Client: The most distinctive residue at this site is a glycine, which leaves a bare patch on one helix of the target, the anti-sigma factor antagonist from Thermotogales.

The target sequence is: MQKSVMGDVVKFVIPEELELTNAQQIKKMIYEDAFEKGFKKVILDFSKTKYIDSTGLGVMVAIHKQALMNAGAVVFLHLDSNIKNLLKMTALDRILNIYDNEEEAVEFLNK

My starting minibinder is: SKELREIIELIAELIDALKEAKEKGASIEDIKKILKDAAKRLPSLSGEYGKIVIRFVRGLIKNIEAFSVDDIIFLFEAFLKQLKKIEQ

Modelled complex:
Amino acid sequence: MQKSVMGDVVKFVIPEELELTNAQQIKKMIYEDAFEKGFKKVILDFSKTKYIDSTGLGVMVAIHKQALMNAGAVVFLHLDSNIKNLLKMTALDRILNIYDNEEEAVEFLNK
Amino acid sequence: SKELREIIELIAELIDALKEAKEKGASIEDIKKILKDAAKRLPSLSGEYGKIVIRFVRGLIKNIEAFSVDDIIFLFEAFLKQLKKIEQ
């Protein structure tokens, strides 16, 4: 999983799928490489992601919760329209920080 | 608004019930039943926020095994905080 650091912001590029077979490993990698290293400002880049199942959805919520517990935030960047619709159907779009522009995502995290 | 206050009260009661159930070692199926019972009390909600709350509760029920009990409580607390901010 691709990672980049931009000052105090860390960005992870999520693979083509976030689902039952990889979701816990991806969560663990983000916990270890962001939260355990003291990053409070996280971008999850979904530009390559075509599919999320219920397990993937749970991981997104878990990461969102952990970022807030650390007095930080996570942004979900470049979600595909099908994934946005899944979030809307569950009303999670009202809770999660969703952006289509990286500059706006960084601006949100720096508030 | 009156409906927004009713929603806030319902969600606050639901959070308390979920926390009590967690303390008593409730299974995820017990948590799902709590959510289903709450969903039965929602059908008269017709406003914008009522419709959103219904989708939220039904979405959690449909995907219940994706979440821990702590995640479910967190989501309701986050949603409650958002609604209270709007009420002001």

How do they meet?

Consultant: Every structure and outcome here is computed, and none is measured. The binder's F67, in a loop, covers that glycine, G58, along with target L57 and V61. From binder helix 3, I52 lies against target R94, F56 against I95 and A66 against S54, while R55 hydrogen-bonds to the K88 backbone and N63 to S54.

From helix 4, D71 forms a salt bridge with target K65, and Q82 hydrogen-bonds to the R94 backbone. F74 rests on target H64, K65 and L68, and L75 on V61, L92 and I95. Swaps are always in the binder, and each design is compared with its parent, the best design so far.

Client: Should I expect L75→M/Q82→D to leave binding intact, or change it?

Consultant: Change it for the worse, by prediction. Methionine keeps target V61 and I95 but loses L92, and D82 trades the backbone hydrogen bond for a salt bridge with target R94. New packing by binder F56 and A78 apparently doesn't compensate, so the start remains the parent.

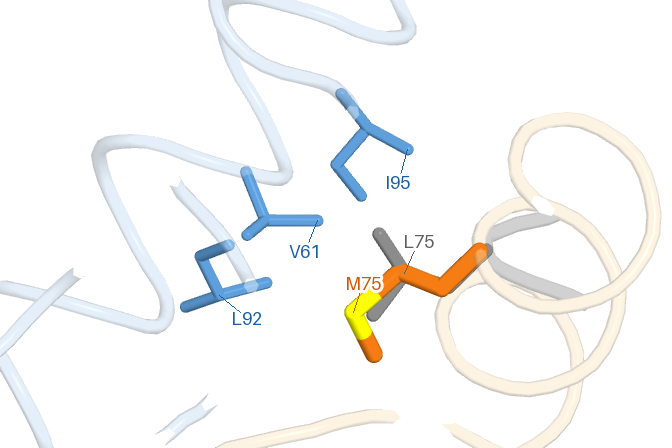
L75→M, with the old side chain gray, the new one orange, and target V61, L92 and I95 blue. Each close-up shows one of several predicted models, with close polar atoms joined by dashes; the text goes by what most predictions agree on, which may be fewer bonds.

Client: Does K51→E/A78→E make this a weaker binder?

Consultant: Not weaker; stronger, in fact, as modelled. Position 51, on helix 3, has no lasting target contact either way. On helix 4, A78 grazes target I95, and E78 grazes L68 too. Those contacts explain little, though added negative charge may suit a site rich in lysine and arginine. This design becomes the parent.

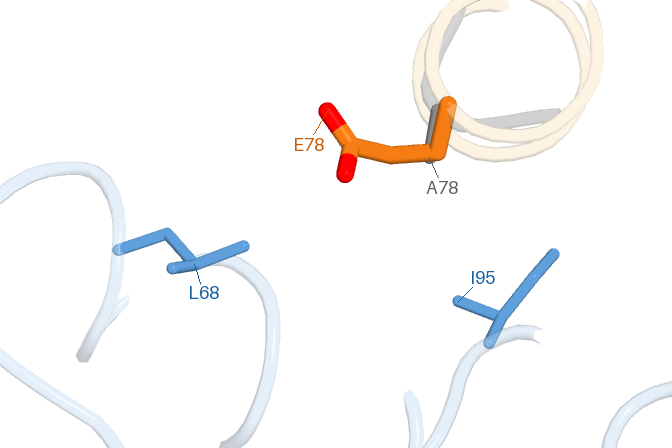
A78→E beside target L68 and I95.

Client: What outcome would you anticipate from R55→V/A66→Q?

Consultant: A steep predicted decline. Valine lies against target M89 and T90, but its side chain cannot hydrogen-bond to the K88 backbone. Q66 gains a hydrogen bond to target T55, while binder N63 loses its own to S54. Either swap could be responsible.

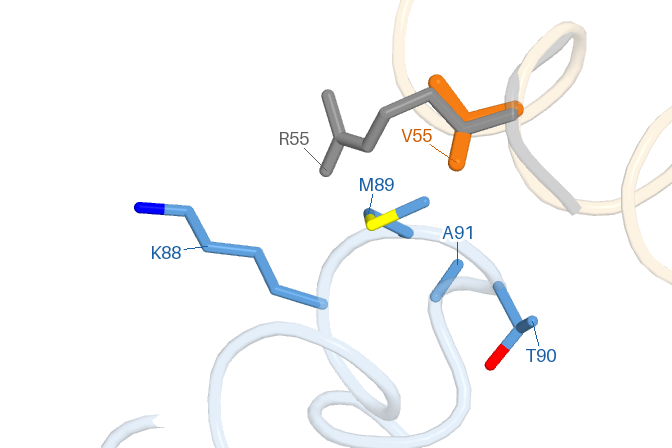
R55→V beside target K88, M89, T90 and A91.

Client: Any binding penalty from I52→M/L75→V?

Consultant: Yes, a large one is predicted. M52 still rests on target R94, but V75 keeps only I95, losing V61 and L92. Valine is probably too short to span that hydrophobic patch, although its effect isn't isolated.

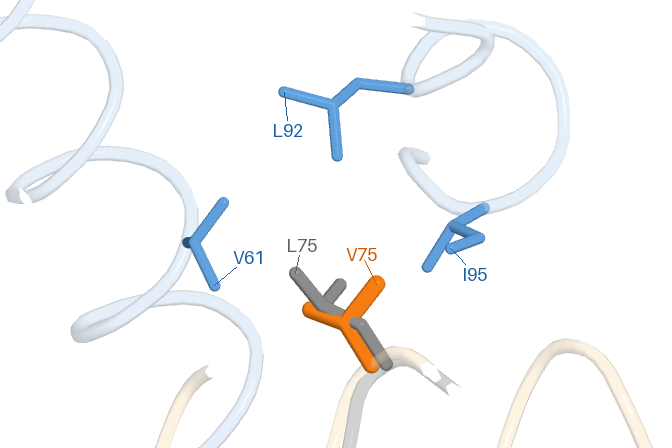
L75→V beside target V61, L92 and I95.

Client: Would G59→W/F74→W leave binding intact?

Consultant: No, predicted binding is far worse. In the parent, G59 on helix 3 just brushes target T90, and F74 covers H64, K65 and L68. The variant has no reliable placement, so its contacts are unknown. Crowding by the bulky rings is plausible.

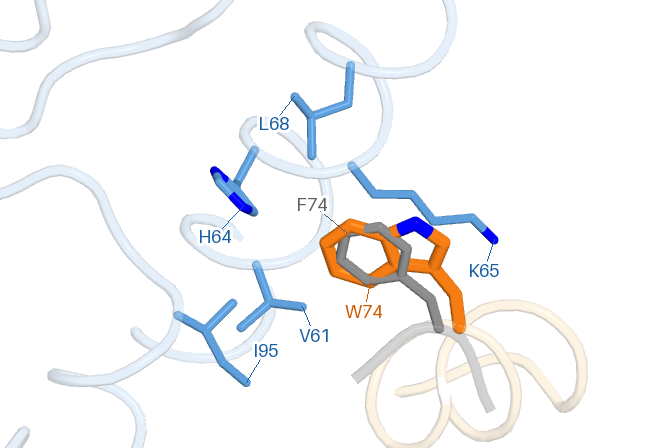
F74→W with target H64, K65 and L68.

Client: Is the binder weaker with F74→W/E78→L?

Consultant: Yes, it is predicted to be weaker. W74 keeps the phenylalanine's partners and L78 settles onto target I95, but binder L75 loses target L92. The larger ring may shift helix 4, or the lost negative charge may matter.

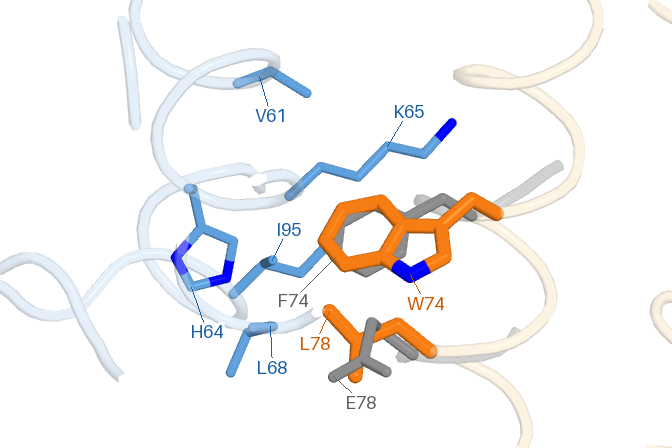
F74→W/E78→L with target H64, K65, L68 and I95.

Client: What would you expect from E48→Y/F56→S?

Consultant: A large drop in computed binding. On helix 3, Y48 turns a glancing contact with target R94 into a hydrogen bond. The parent's F56 only skims target T90, A91, L92 and I95, and serine loses touch with L92 and I95. Binder N63 also loses its bond to S54. A polar group may be unwelcome beside that mostly hydrophobic stretch.

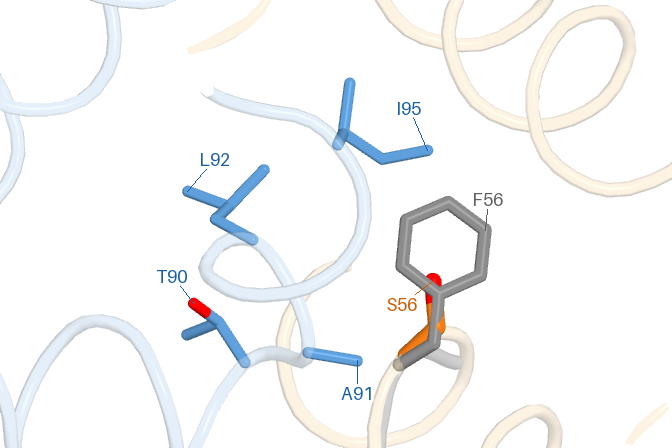
F56→S near target T90, A91, L92 and I95.

Client: Is there a penalty for F56→R/F67→Y?

Consultant: Yes, a heavy one in the prediction, and no dependable bound arrangement emerges. Arginine would bring charge near target L92 and I95, and tyrosine would add a hydroxyl where F67 covers L57, G58 and V61. Both groups can be costly to bury.

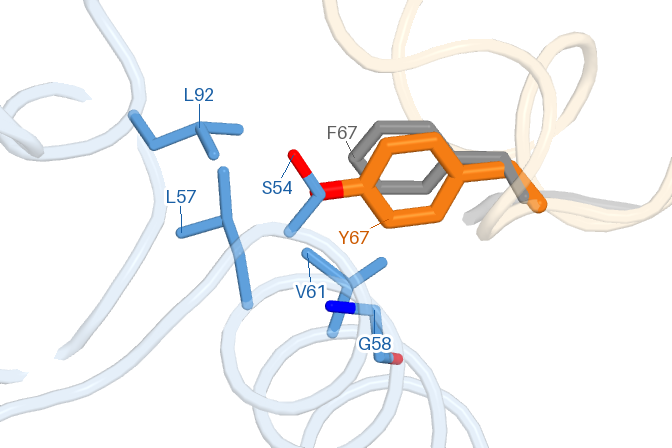
F67→Y laid onto the parent's pose, with target L57, G58 and V61.

Client: Should E48→S/R55→S preserve binding, or change it?

Consultant: Change it for the worse, as modelled. S48 loses the faint contact with target R94. S55 gives up the K88 backbone bond and merely brushes M89 and T90, suggesting that serine lacks the reach or charge this spot favors.

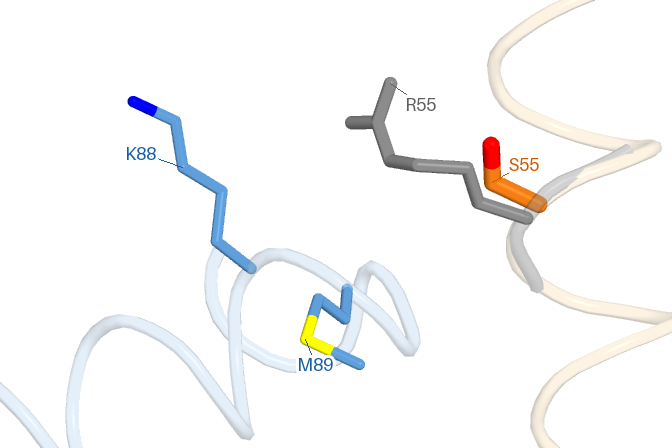
R55→S beside target K88 and M89.

Client: Can you tell me whether R55→I/F74→V weakens binding?

Consultant: Yes, greatly, according to the prediction. The binder can't be placed with confidence, so I can only reason from the parent. Isoleucine cannot supply arginine's bond to target K88, and valine offers H64, K65 and L68 much less surface than a ring does.

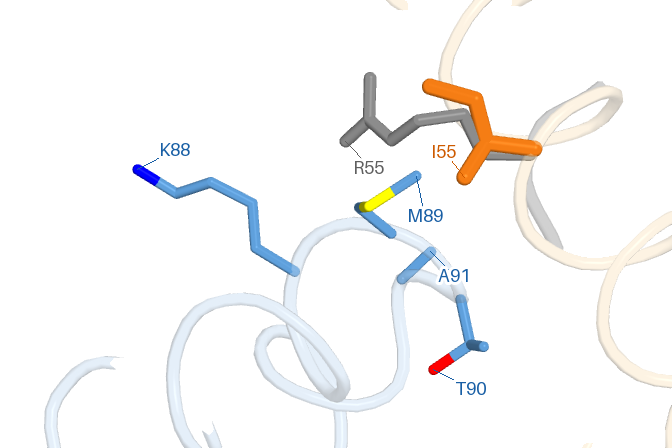
R55→I laid onto the parent's pose, with target K88, M89, T90 and A91.

Client: How would you expect E48→H/F67→R to fare?

Consultant: Predicted binding falls sharply. H48 grazes target R94 much as glutamate does. R67 hydrogen-bonds to the S54 backbone and stays over G58, but loses L57 and V61. The flat patch around that glycine probably suits a nonpolar aromatic face better than a flexible, charged chain.

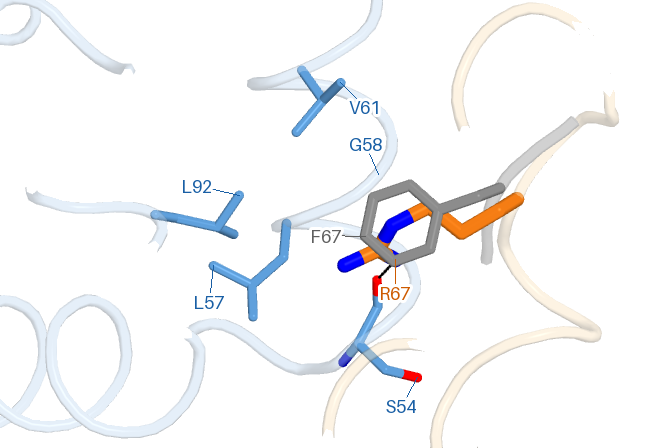
F67→R with target S54, L57, G58 and V61.

Client: Any cost to R55→Q/L75→W?

Consultant: Yes, a severe predicted cost, with no trustworthy pose. Glutamine shortens and neutralizes the side chain that reaches target K88. Tryptophan may overfill leucine's place among V61, L92 and I95.

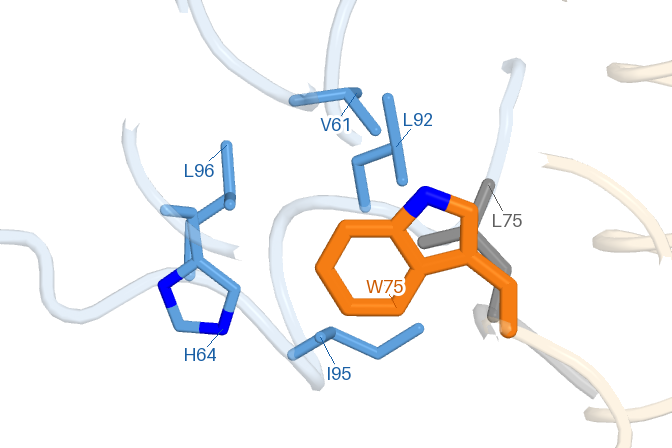
L75→W with target V61, L92 and I95.

Client: Does F56→A/D71→E leave binding intact, or change it?

Consultant: It leaves predicted binding about intact. A56 still brushes target T90 and A91, while E71 exchanges the K65 salt bridge for contact with A62. Binder E78 and F79 gain packing on target I95 and A91, respectively. Both the ring and the salt bridge seem dispensable here, perhaps because those gains compensate. The parent stays.

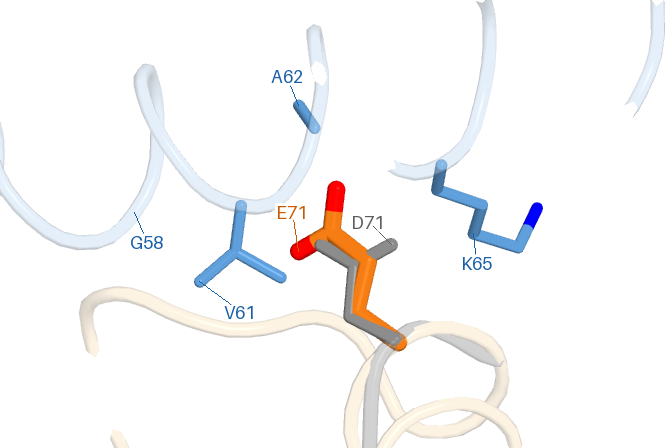
D71→E near target A62 and K65.

Client: Would F56→D/E78→D make a weaker binder?

Consultant: Yes, predicted binding is far weaker, and no reliable pose remains. D56 would put a charge beside target L92 and I95, which the parent's phenylalanine lightly touches. D78 keeps glutamate's charge but has less reach toward target L68 and I95.

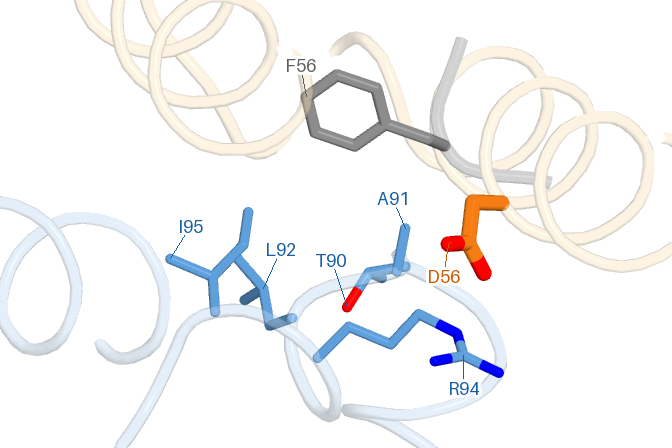
F56→D near target T90, A91, L92 and I95.

Client: What do you anticipate for F56→Y/L75→I?

Consultant: A large predicted decline. Y56 presses against target T90 and L92, which phenylalanine only skims. I75 keeps target V61 and I95 but loses L92, and binder N63 loses its bond to S54. Leucine's shape at 75 may matter as well as its hydrophobicity.

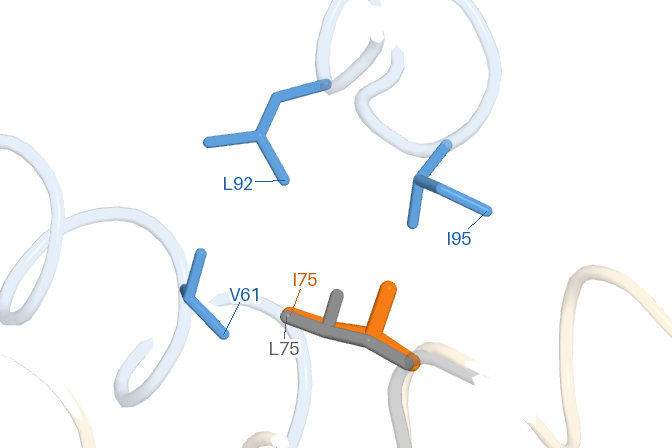
L75→I beside target V61, L92 and I95.

Client: Any binding penalty from F56→L/N63→H?

Consultant: None; it's a predicted bonus. L56 keeps light contact with target T90, A91 and L92. H63 retains the hydrogen bond and packing at target S54 and also reaches L57. A ring that both bonds and packs may suit this boundary between polar and hydrophobic surface, but neither swap can take sole credit. Both join E51 and E78 in the new parent.

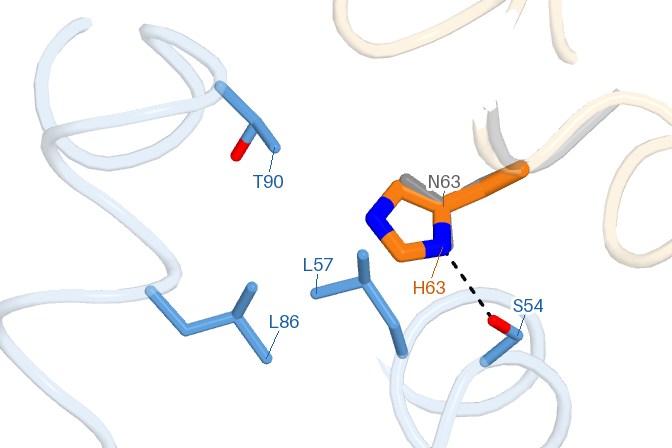
N63→H beside target S54 and L57.

Client: Should S1→N/G59→L leave binding intact, or change it?

Consultant: Change it for the worse, as modelled. Position 1, at the start of the chain, stays clear of the target either way. L59 gains packing on target T90 and L92, but binder R55 loses its K88 bond and H63 loses L57. A side chain here may wedge helix 3 away.

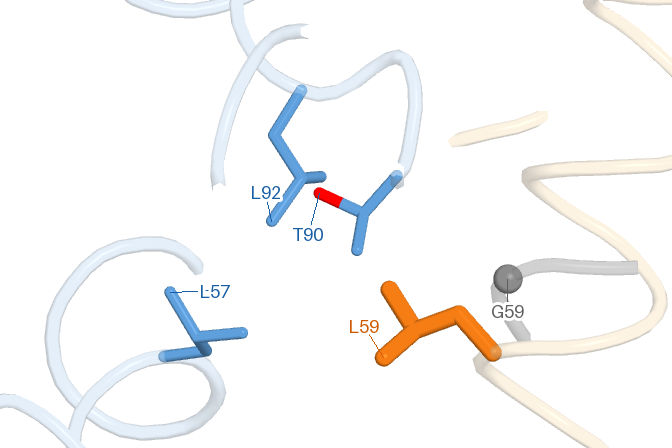
G59→L with target L57, T90 and L92.

Client: Does I28→L/R55→K weaken the binder?

Consultant: It is predicted to be about equivalent. Position 28, on helix 2, stays off the target. K55 loses the K88 bond and only brushes target K88 through A91, so length and positive charge may matter more than that bond. The parent stays.

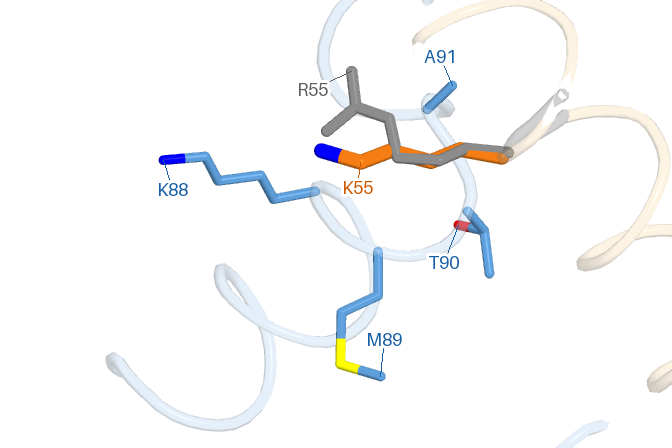
R55→K beside target K88, M89, T90 and A91.

Client: What would you anticipate from D30→G/R55→K?

Consultant: Essentially no predicted change. Position 30, also on helix 2, makes no lasting contact, and K55 keeps arginine's packing on target M89 without the K88 bond. Neither swap is kept.

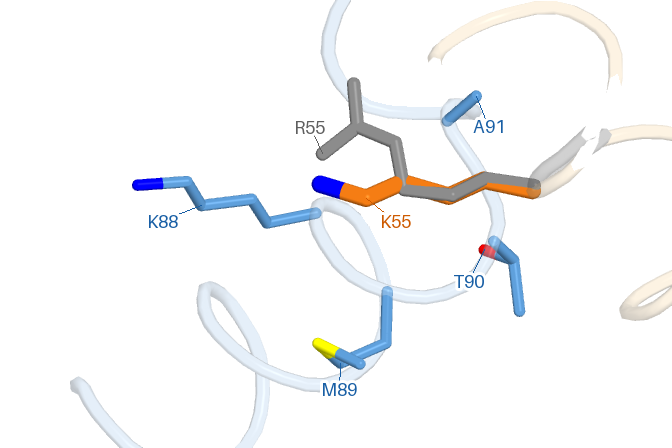
R55→K with target M89 and neighboring K88, T90 and A91.

Client: Which design is best overall?

Consultant: The one carrying K51→E/F56→L/N63→H/A78→E, which has a confidently modelled interface and far better predicted binding than the start.

Its sequence is: SKELREIIELIAELIDALKEAKEKGASIEDIKKILKDAAKRLPSLSGEYGEIVIRLVRGLIKHIEAFSVDDIIFLFEEFLKQLKKIEQ

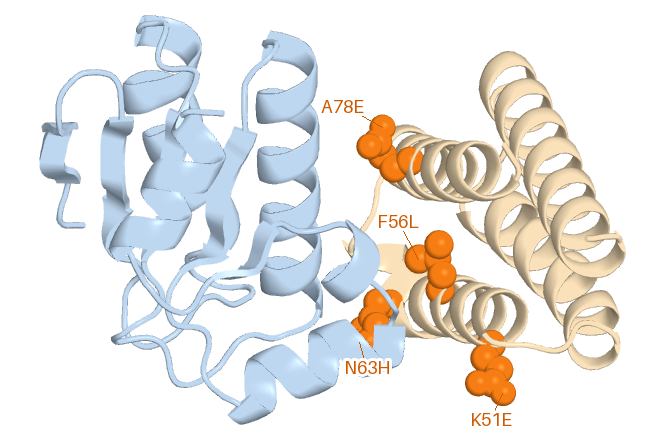
The final complex, with the target pale blue, the binder pale orange, and side chains that differ from the start as orange spheres.

Client: So what does this target want?

Consultant: The predictions favor a hydrophobic center: binder F67 over target L57, G58 and V61, F74 against H64, K65 and L68, and L75 spanning V61, L92 and I95. Around it, they favor histidine at binder position 63, a long positive side chain at 55, a nonpolar one at 56, glycine at 59, and glutamates at 51 and 78, with I52 and Q82 holding target R94.

They disfavor polar or charged groups at 56, bulk at 59, and the replacements tried at 67, 74 and 75. Because the swaps come in pairs, each single-position preference is an inference.